The target is a MerR family transcriptional regulator from Actinomycetes.

Target sequence: MLIGELSTQTGASVRSLRHYEKNGLLVAERGANGYRHFPESAVETVARIQVLLGAGLSVATIRQVLPCTIDATPRIVPCAQLSATLRRELDRLELQAAYLDRARFLISTMLAA

Starting nanobody, numbered sequentially like the target: QVQLVESGGGLVQAGGSLRLSCAASGRTLSDYLVAWFRQAPGKEREFVAAVLIQGGTLYADSVKGRFTISRDNAKNTVFLQMNSLKPEDTAVYYCAAPLLFGRFSDSEYYDYWGQGTQVTVSS

Co-folded model of the target and the binder:
């Protein structure tokens, strides 16, 4: 499929899809007409990228861990690099949540005065 | 955990329309790929439609142009608008979501399922 159809099927913008290709997350091949052609499996790949972006991972980090996700039946295939990366991100998110909870508490207290 | 509840099923004449709803509790559906599957008596569950996290949509060939999947994140609900219904659309319709990653047409990759809602299309 061409990049426009991939964009429609996934909801990702063409700019995002070009960014993913540039960073090695998607692989296109040149068809006989010279245009980029993406396999049908690219839709699933973009869907996986969308999940990982929602978890706060950068495109660079996603490139490193995406191969670990290929065979997961509803879960990520364990690999040491993926596990370490996810633990660091979870730790960062837990710190942010604590900060936000404290901020919410302080503001709520000010409003009750 | 996410809990899914379908509604909107019923009896309708061929050519009619129904709108199915899949309401979620426990977690926000905007973080999930959500799909509709259907199962007629004596048949395997078959994929109907999916809406992806960023709003992309996928449809089985048998429903393209007749069914529209959409999501309303404010209501934490996914809808399936079914138009131009045919007797062969008669089935129990299920909404489903994977824990992390789905394979769109393969029901084995979905972890959370609703109880189903019956759609009956009379000729």
């Amino acid at each position: 499929m061409l990049i426009g159809e991939l964009s429609t099927q996934t909801g990702a913008s063409v700019r995002s899809l070009r960014h993913y290709e540039k960073n090695g997350l998607l692989v296109a091949e040149r068809g006989a007409n010279g245009y980029r052609h993406f396999p049908e499996s690219a839709v699933e790949t973009v869907a996986r990228i969308q999940v990982l972006l929602g978890a706060g991972l950068s495109v660079a980090t996603i490139r490193q861990v995406l191969p670990c996700t290929i065979d997961a039946t509803p879960r990520i295939v364990p690999c040491a690099q993926l596990s370490a990366t996810l633990r660091r991100e979870l730790d960062r998110l837990e710190l942010q949540a604590a900060y936000l909870d404290r901020a919410r508490f302080l503001i709520s207290t000010m409003l009750a005065a | 955990q996410v809990q899914l509840v379908e509604s909107g099923g019923g009896l309708v004449q061929a050519g009619g329309s129904l709108r199915l709803s899949c309401a979620a509790s426990g977690r926000t559906l905007s973080d999930y790929l959500v799909a509709w599957f259907r199962q007629a008596p004596g048949k395997e569950r078959e994929f109907v439609a999916a809406v992806l996290i960023q709003g992309g949509t996928l449809y089985a060939d048998s429903v393209k142009g007749r069914f529209t999947i959409s999501r309303d994140n404010a209501k934490n609900t996914v809808f399936l608008q079914m138009n131009s219904l045919k007797p062969e659309d008669t089935a129990v319709y299920y909404c489903a979501a994977p824990l992390l990653f789905g394979r769109f047409s393969d029901s084995e990759y979905y972890d959370y399922w609703g109880q189903g809602t019956q759609v009956t299309v009379s000729s």

All structures and outcomes here were computed, not measured: each effect reflects how a prediction rated the interface.

## Design 1: positions 53, 58 and 104

The nanobody received I to L at position 53 and L to I at 58, both in CDR2, plus F to L at 104 in CDR3. The starting design had no reliable placement, so the old contacts were unknown.

Predicted binding was stronger, making this the incumbent. L53 rested on target Q50 and V51, I58 on target V43, and L104 on target V43 and E44, with a backbone hydrogen bond to E44. These aliphatic side chains probably suited the helix's nonpolar surface, though none could be credited alone.

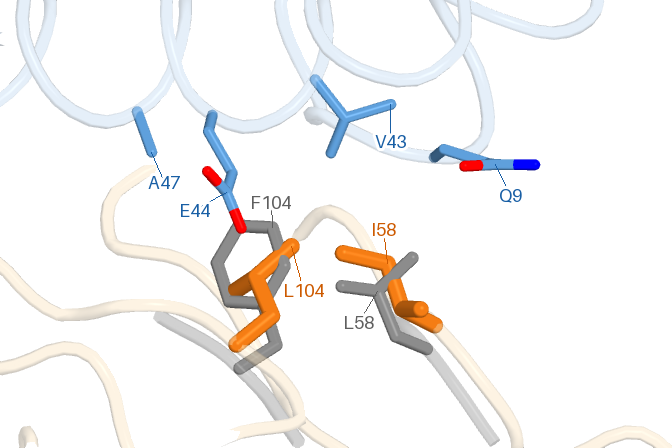
F to L at 104 and L to I at 58 near target V43 and E44, with old side chains gray, new ones orange and target residues blue. Each close-up shows one of several predicted models, with close polar atoms joined by dashes; the text counts only contacts that most of the models share.

## Design 2: position 106

D to S at position 106 changed a CDR3 residue with no lasting target contact.

Predicted binding hardly moved, and the incumbent stayed. Serine made no steady contact either, so the charge probably mattered little.

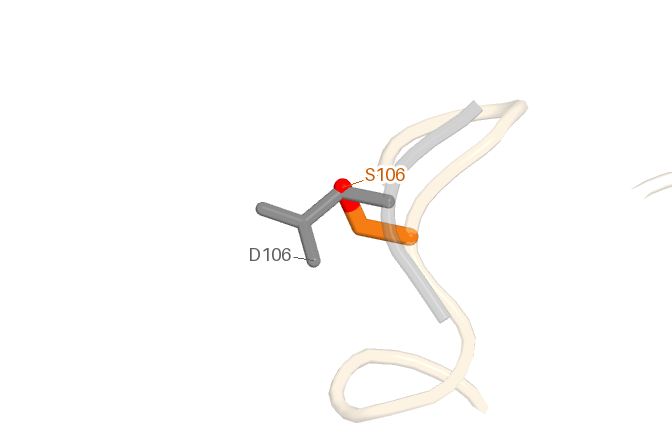
D to S at 106, with no target residue close enough to draw.

## Design 3: positions 52 and 53

L to M at position 52 came with L to F at 53. The leucines had touched target T10, and target Q50 and V51, respectively.

The pair was predicted to destabilize the complex greatly and was dropped. No dependable placement emerged; flexible methionine or bulky phenylalanine may have spoiled the fit.

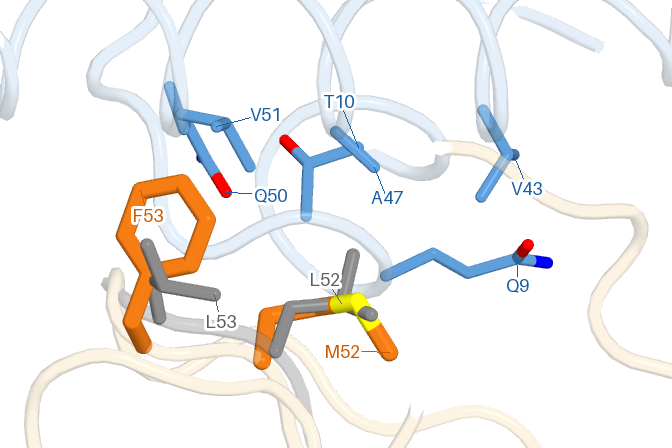
L to M at 52 and L to F at 53, overlaid on the incumbent's pose near target T10, Q50 and V51.

## Design 4: positions 57 and 109

The substitutions were T to R at position 57 and Y to G at 109. T57 had shared a backbone hydrogen bond with target Q9, while Y109 lay against target T73 and P74.

Predicted binding strengthened, and both were kept. R57 only grazed Q9 and G109 had no steady contact, but the nanobody's I58 now reached Q9. These contacts did not readily explain the gain.

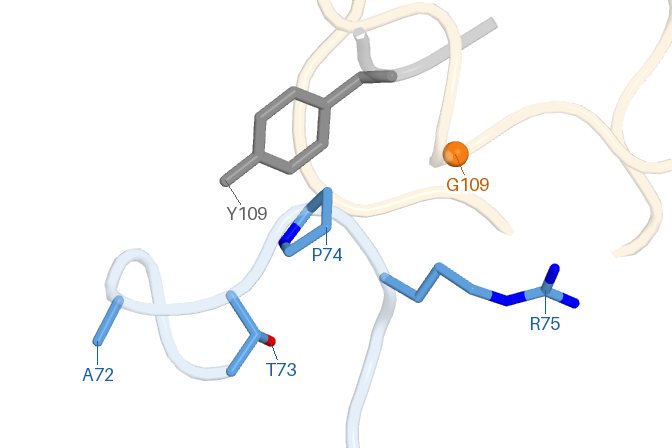
Y to G at 109 beside target T73 and P74.

## Design 5: positions 100, 106 and 109

This design combined L to A at position 100, D to A at 106 and G to N at 109. Only L100 had steady contacts, with target L52 and I76.

Predicted binding was much weaker, so the incumbent stood. The nanobody could not be placed reliably, possibly because alanine was too small for that hydrophobic patch.

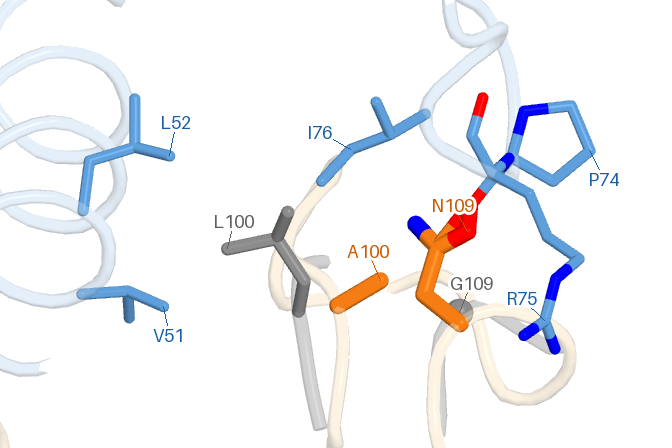
L to A at 100 and G to N at 109 near target L52, P74 and I76.

## Design 6: positions 52, 100 and 109

Next came L to N at position 52, L to I at 100 and G to F at 109. The nanobody's L52 had touched target T10 and A47, and L100 target L52 and I76; G109 had no steady partner.

The trio was predicted to destabilize the complex severely and was discarded. The pose became uncertain, perhaps because polar asparagine or differently branched isoleucine disrupted nonpolar packing.

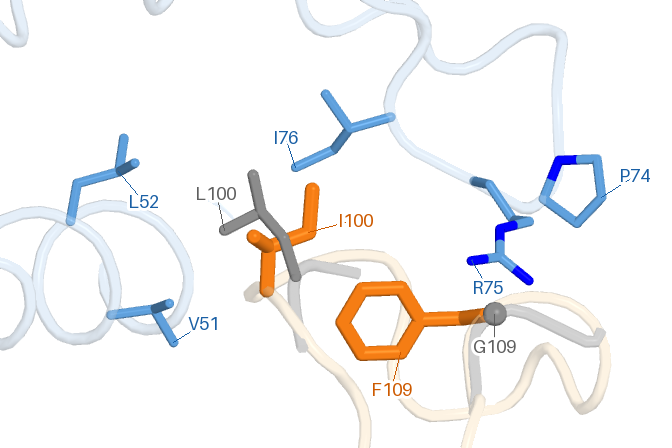
L to I at 100 and G to F at 109, overlaid on the incumbent's pose near target L52, P74 and I76.

## Design 7: positions 52, 56 and 99

L to E at position 52 joined G to E at 56 and L to M at 99. The nanobody's L52 had contacted target T10 and A47, G56 had bonded backbone to backbone with T10, and L99 had brushed target V51.

Predicted binding fell sharply, and none was retained. No convincing pose remained. The glutamates may have brought unwelcome charge and bulk to a close fit.

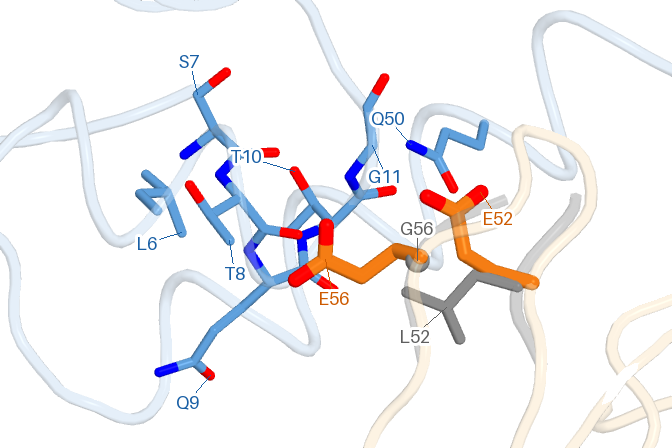
L to E at 52 and G to E at 56, overlaid on the incumbent's pose near target Q9, T10 and G11.

## Design 8: position 103

R to H at position 103 replaced a CDR3 arginine that lightly touched target E44, R48 and D71.

Predicted binding became far weaker, and arginine stayed. The variant had no trustworthy placement. Histidine's rigid ring may have fitted poorly, but such faint contacts hardly explained the loss.

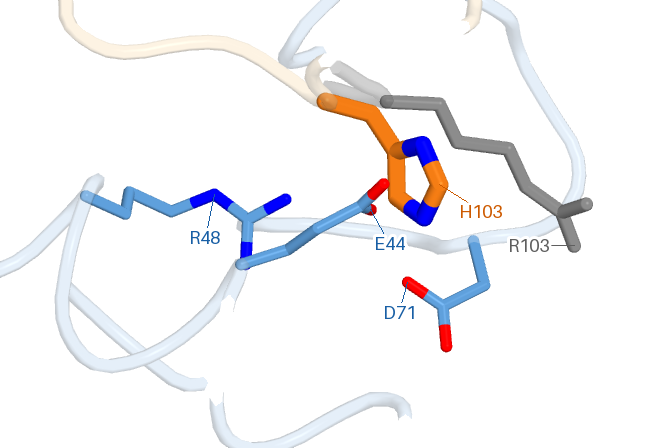
R to H at 103, overlaid on the incumbent's pose near target E44, R48 and D71.

## Design 9: positions 33 and 105

L to I at position 33, in CDR1, accompanied S to T at 105. L33 had skimmed target A47, and S105 had no steady contact.

The pair was predicted to stabilize the complex and was adopted. I33 grazed target A47 and V51, T105 remained uninvolved, and the nanobody's L104 gained packing on A47. The beta-branched replacements may have helped indirectly by shaping the loops.

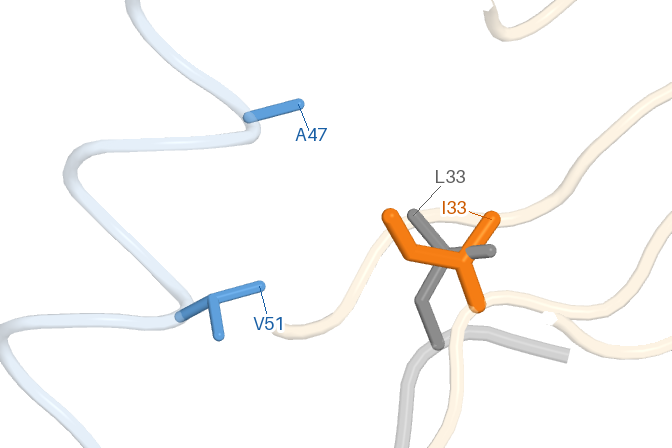
L to I at 33 beside target A47 and V51.

## Design 10: position 98

P to T at position 98 altered a CDR3 residue without a steady target partner.

Predicted binding was stronger, giving a new incumbent. T98 made no steady contact either, but its neighbors shifted. L99 settled on target V51, L100 gained a backbone hydrogen bond with target I76, and F101 traded target V51 and L52 for E44, while L104 left target A47. Removing proline's constraint probably let the loop seat better.

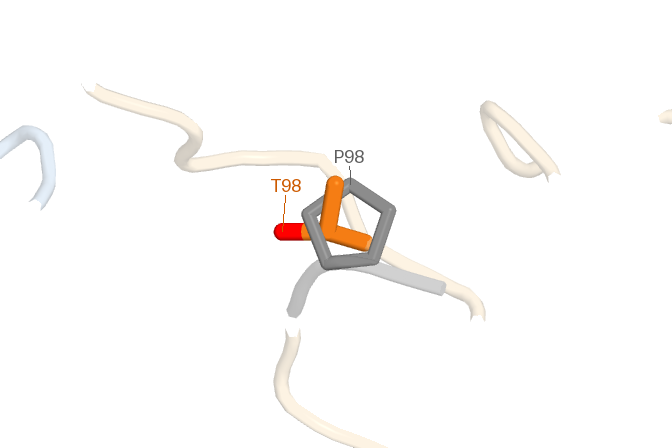
P to T at 98, with no target residue close enough to draw.

## Design 11: positions 53, 57 and 109

This design carried L to I at position 53, R to T at 57 and G to E at 109. The nanobody's L53 had packed against target Q50 and V51, R57 by now shared a backbone hydrogen bond with target Q9, and G109 grazed target P74 and R75.

Predicted binding weakened drastically, leaving the incumbent in place. No reliable pose was found. Two substitutions restored starting residues and may have undone earlier gains, though glutamate could also have contributed.

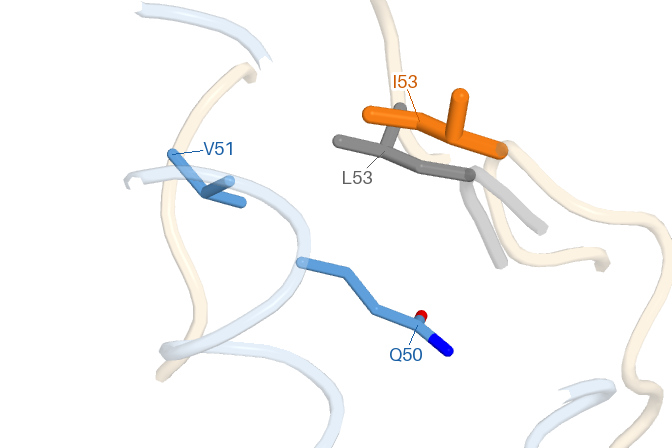
L to I at 53, overlaid on the incumbent's pose near target Q50 and V51.

## Design 12: position 103

R to S at position 103 replaced an arginine that now formed a salt bridge with target E44.

Predicted binding was essentially unchanged, and the incumbent remained. Serine hydrogen-bonded to E44, suggesting that positive charge was dispensable, although histidine had fared badly in an earlier background.

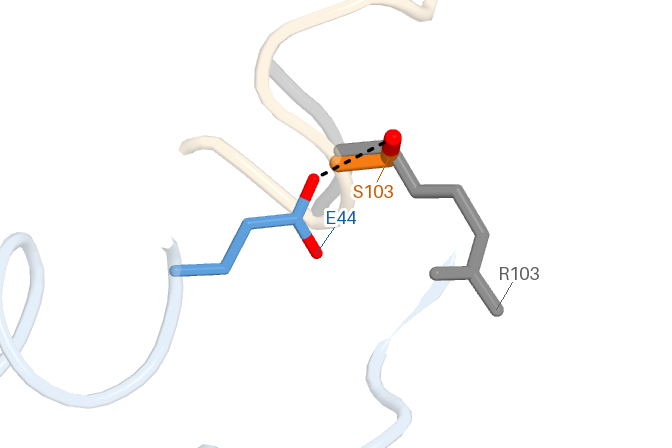
R to S at 103 beside target E44.

## Design 13: positions 52 and 54

L to H at position 52 was paired with Q to Y at 54. The leucine had touched target T10 and A47; the glutamine had packed against and hydrogen-bonded to target Q50.

A large destabilization was predicted, and both were dropped. With no credible pose, the cause was uncertain, but either ring could have crowded the target helices.

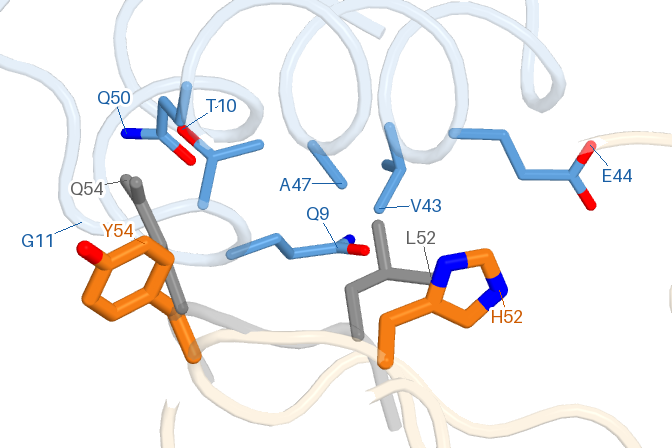
L to H at 52 and Q to Y at 54 near target T10, A47 and Q50.

## Design 14: positions 52 and 104

Here L to F at position 52 came with L to A at 104. The first leucine had rested on target T10 and A47, the second on target E44, which its backbone also hydrogen-bonded.

Predicted binding was far weaker, so both leucines stayed. The placement became unreliable. Phenylalanine may have been too large, or alanine too small.

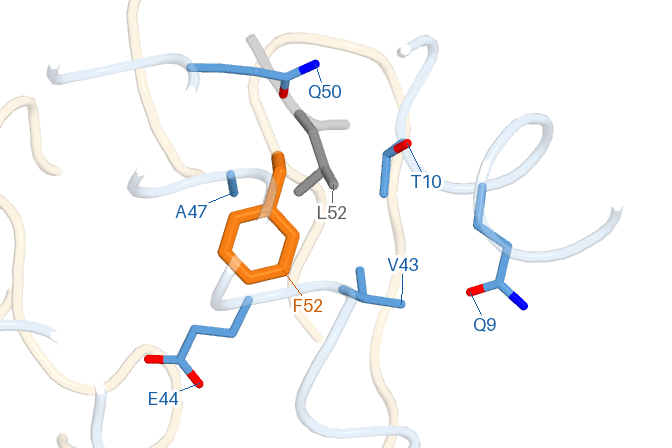
L to F at 52 near target T10 and A47.

## Design 15: positions 99 and 100

L to I at position 99 accompanied L to P at 100. L99 had contacted target V51, while L100 had packed on target I76 and bonded to its backbone.

The pair was predicted to destabilize the complex substantially and was rejected. I99 only brushed V51, and P100 lay on target A47 and V51 instead of I76. The nanobody's L53 lost target Q50, and R103 exchanged its salt bridge for a backbone bond with target P74. Proline, lacking a backbone NH, plausibly forced this rearrangement.

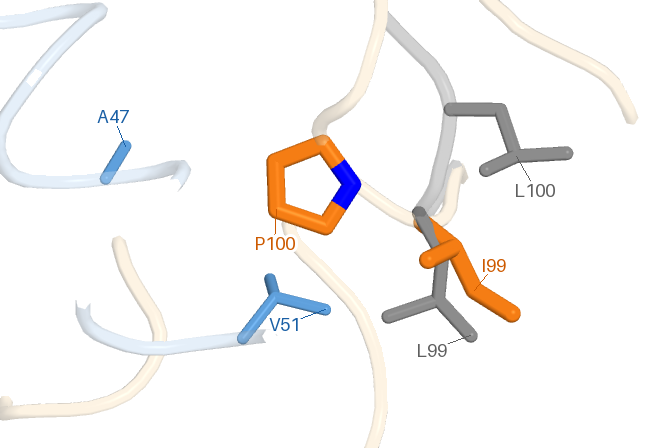
L to I at 99 and L to P at 100 near target A47 and V51, with the incumbent overlaid on the new pose.

## Design 16: positions 99 and 109

The substitutions were L to S at position 99, which had packed against target V51, and G to L at 109, which had skimmed target P74 and R75.

Predicted binding dropped steeply, and neither was kept. No dependable pose survived, perhaps because serine could not cover the valine.

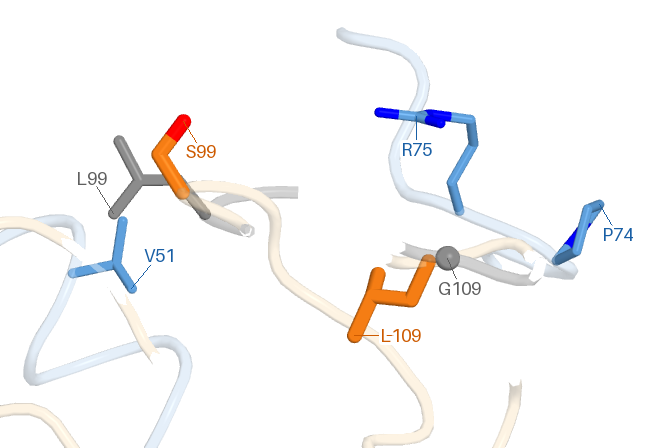
L to S at 99 and G to L at 109, overlaid on the incumbent's pose near target V51, P74 and R75.

## What the target wants

Design 10 was the best overall, with far stronger predicted binding than the start and a moderately confident interface.

Final sequence: QVQLVESGGGLVQAGGSLRLSCAASGRTLSDYIVAWFRQAPGKEREFVAAVLLQGGRIYADSVKGRFTISRDNAKNTVFLQMNSLKPEDTAVYYCAATLLFGRLTDSEGYDYWGQGTQVTVSS

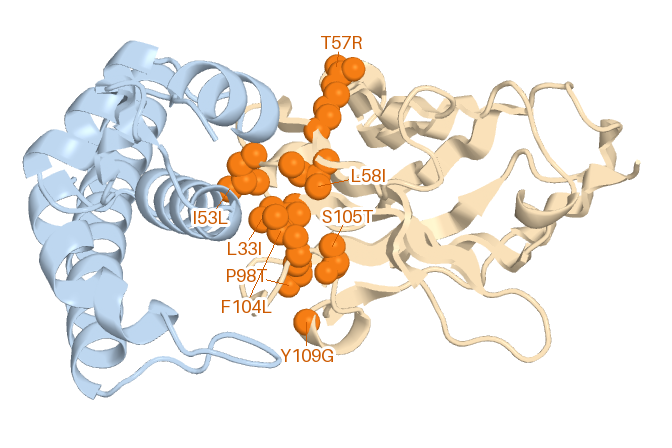
The final complex, with the target pale blue, the nanobody pale orange and changed side chains as orange spheres.

The predictions favored aliphatic side chains against the target helix spanning V43 to V51: nanobody leucines at 52, 53, 99 and 104, and isoleucine at 58. The nanobody's aromatic F101 covered target E44, A47 and R48, while L100 packed on target I76.

Polar contacts completed the modelled interface. The nanobody's G56, R57, L100 and G102 bonded backbone to backbone with target T10, Q9, I76 and P74, respectively. Its Q54 hydrogen-bonded to target Q50, and D111 paired with target R75. At nanobody position 103, either arginine or serine could engage target E44.

The predictions also favored threonine over proline at nanobody position 98, and disfavored histidine at 103. Every design replacing the nanobody's L52, L99, L100 or G109 fared far worse, so these are best left alone, although each was changed only alongside other residues.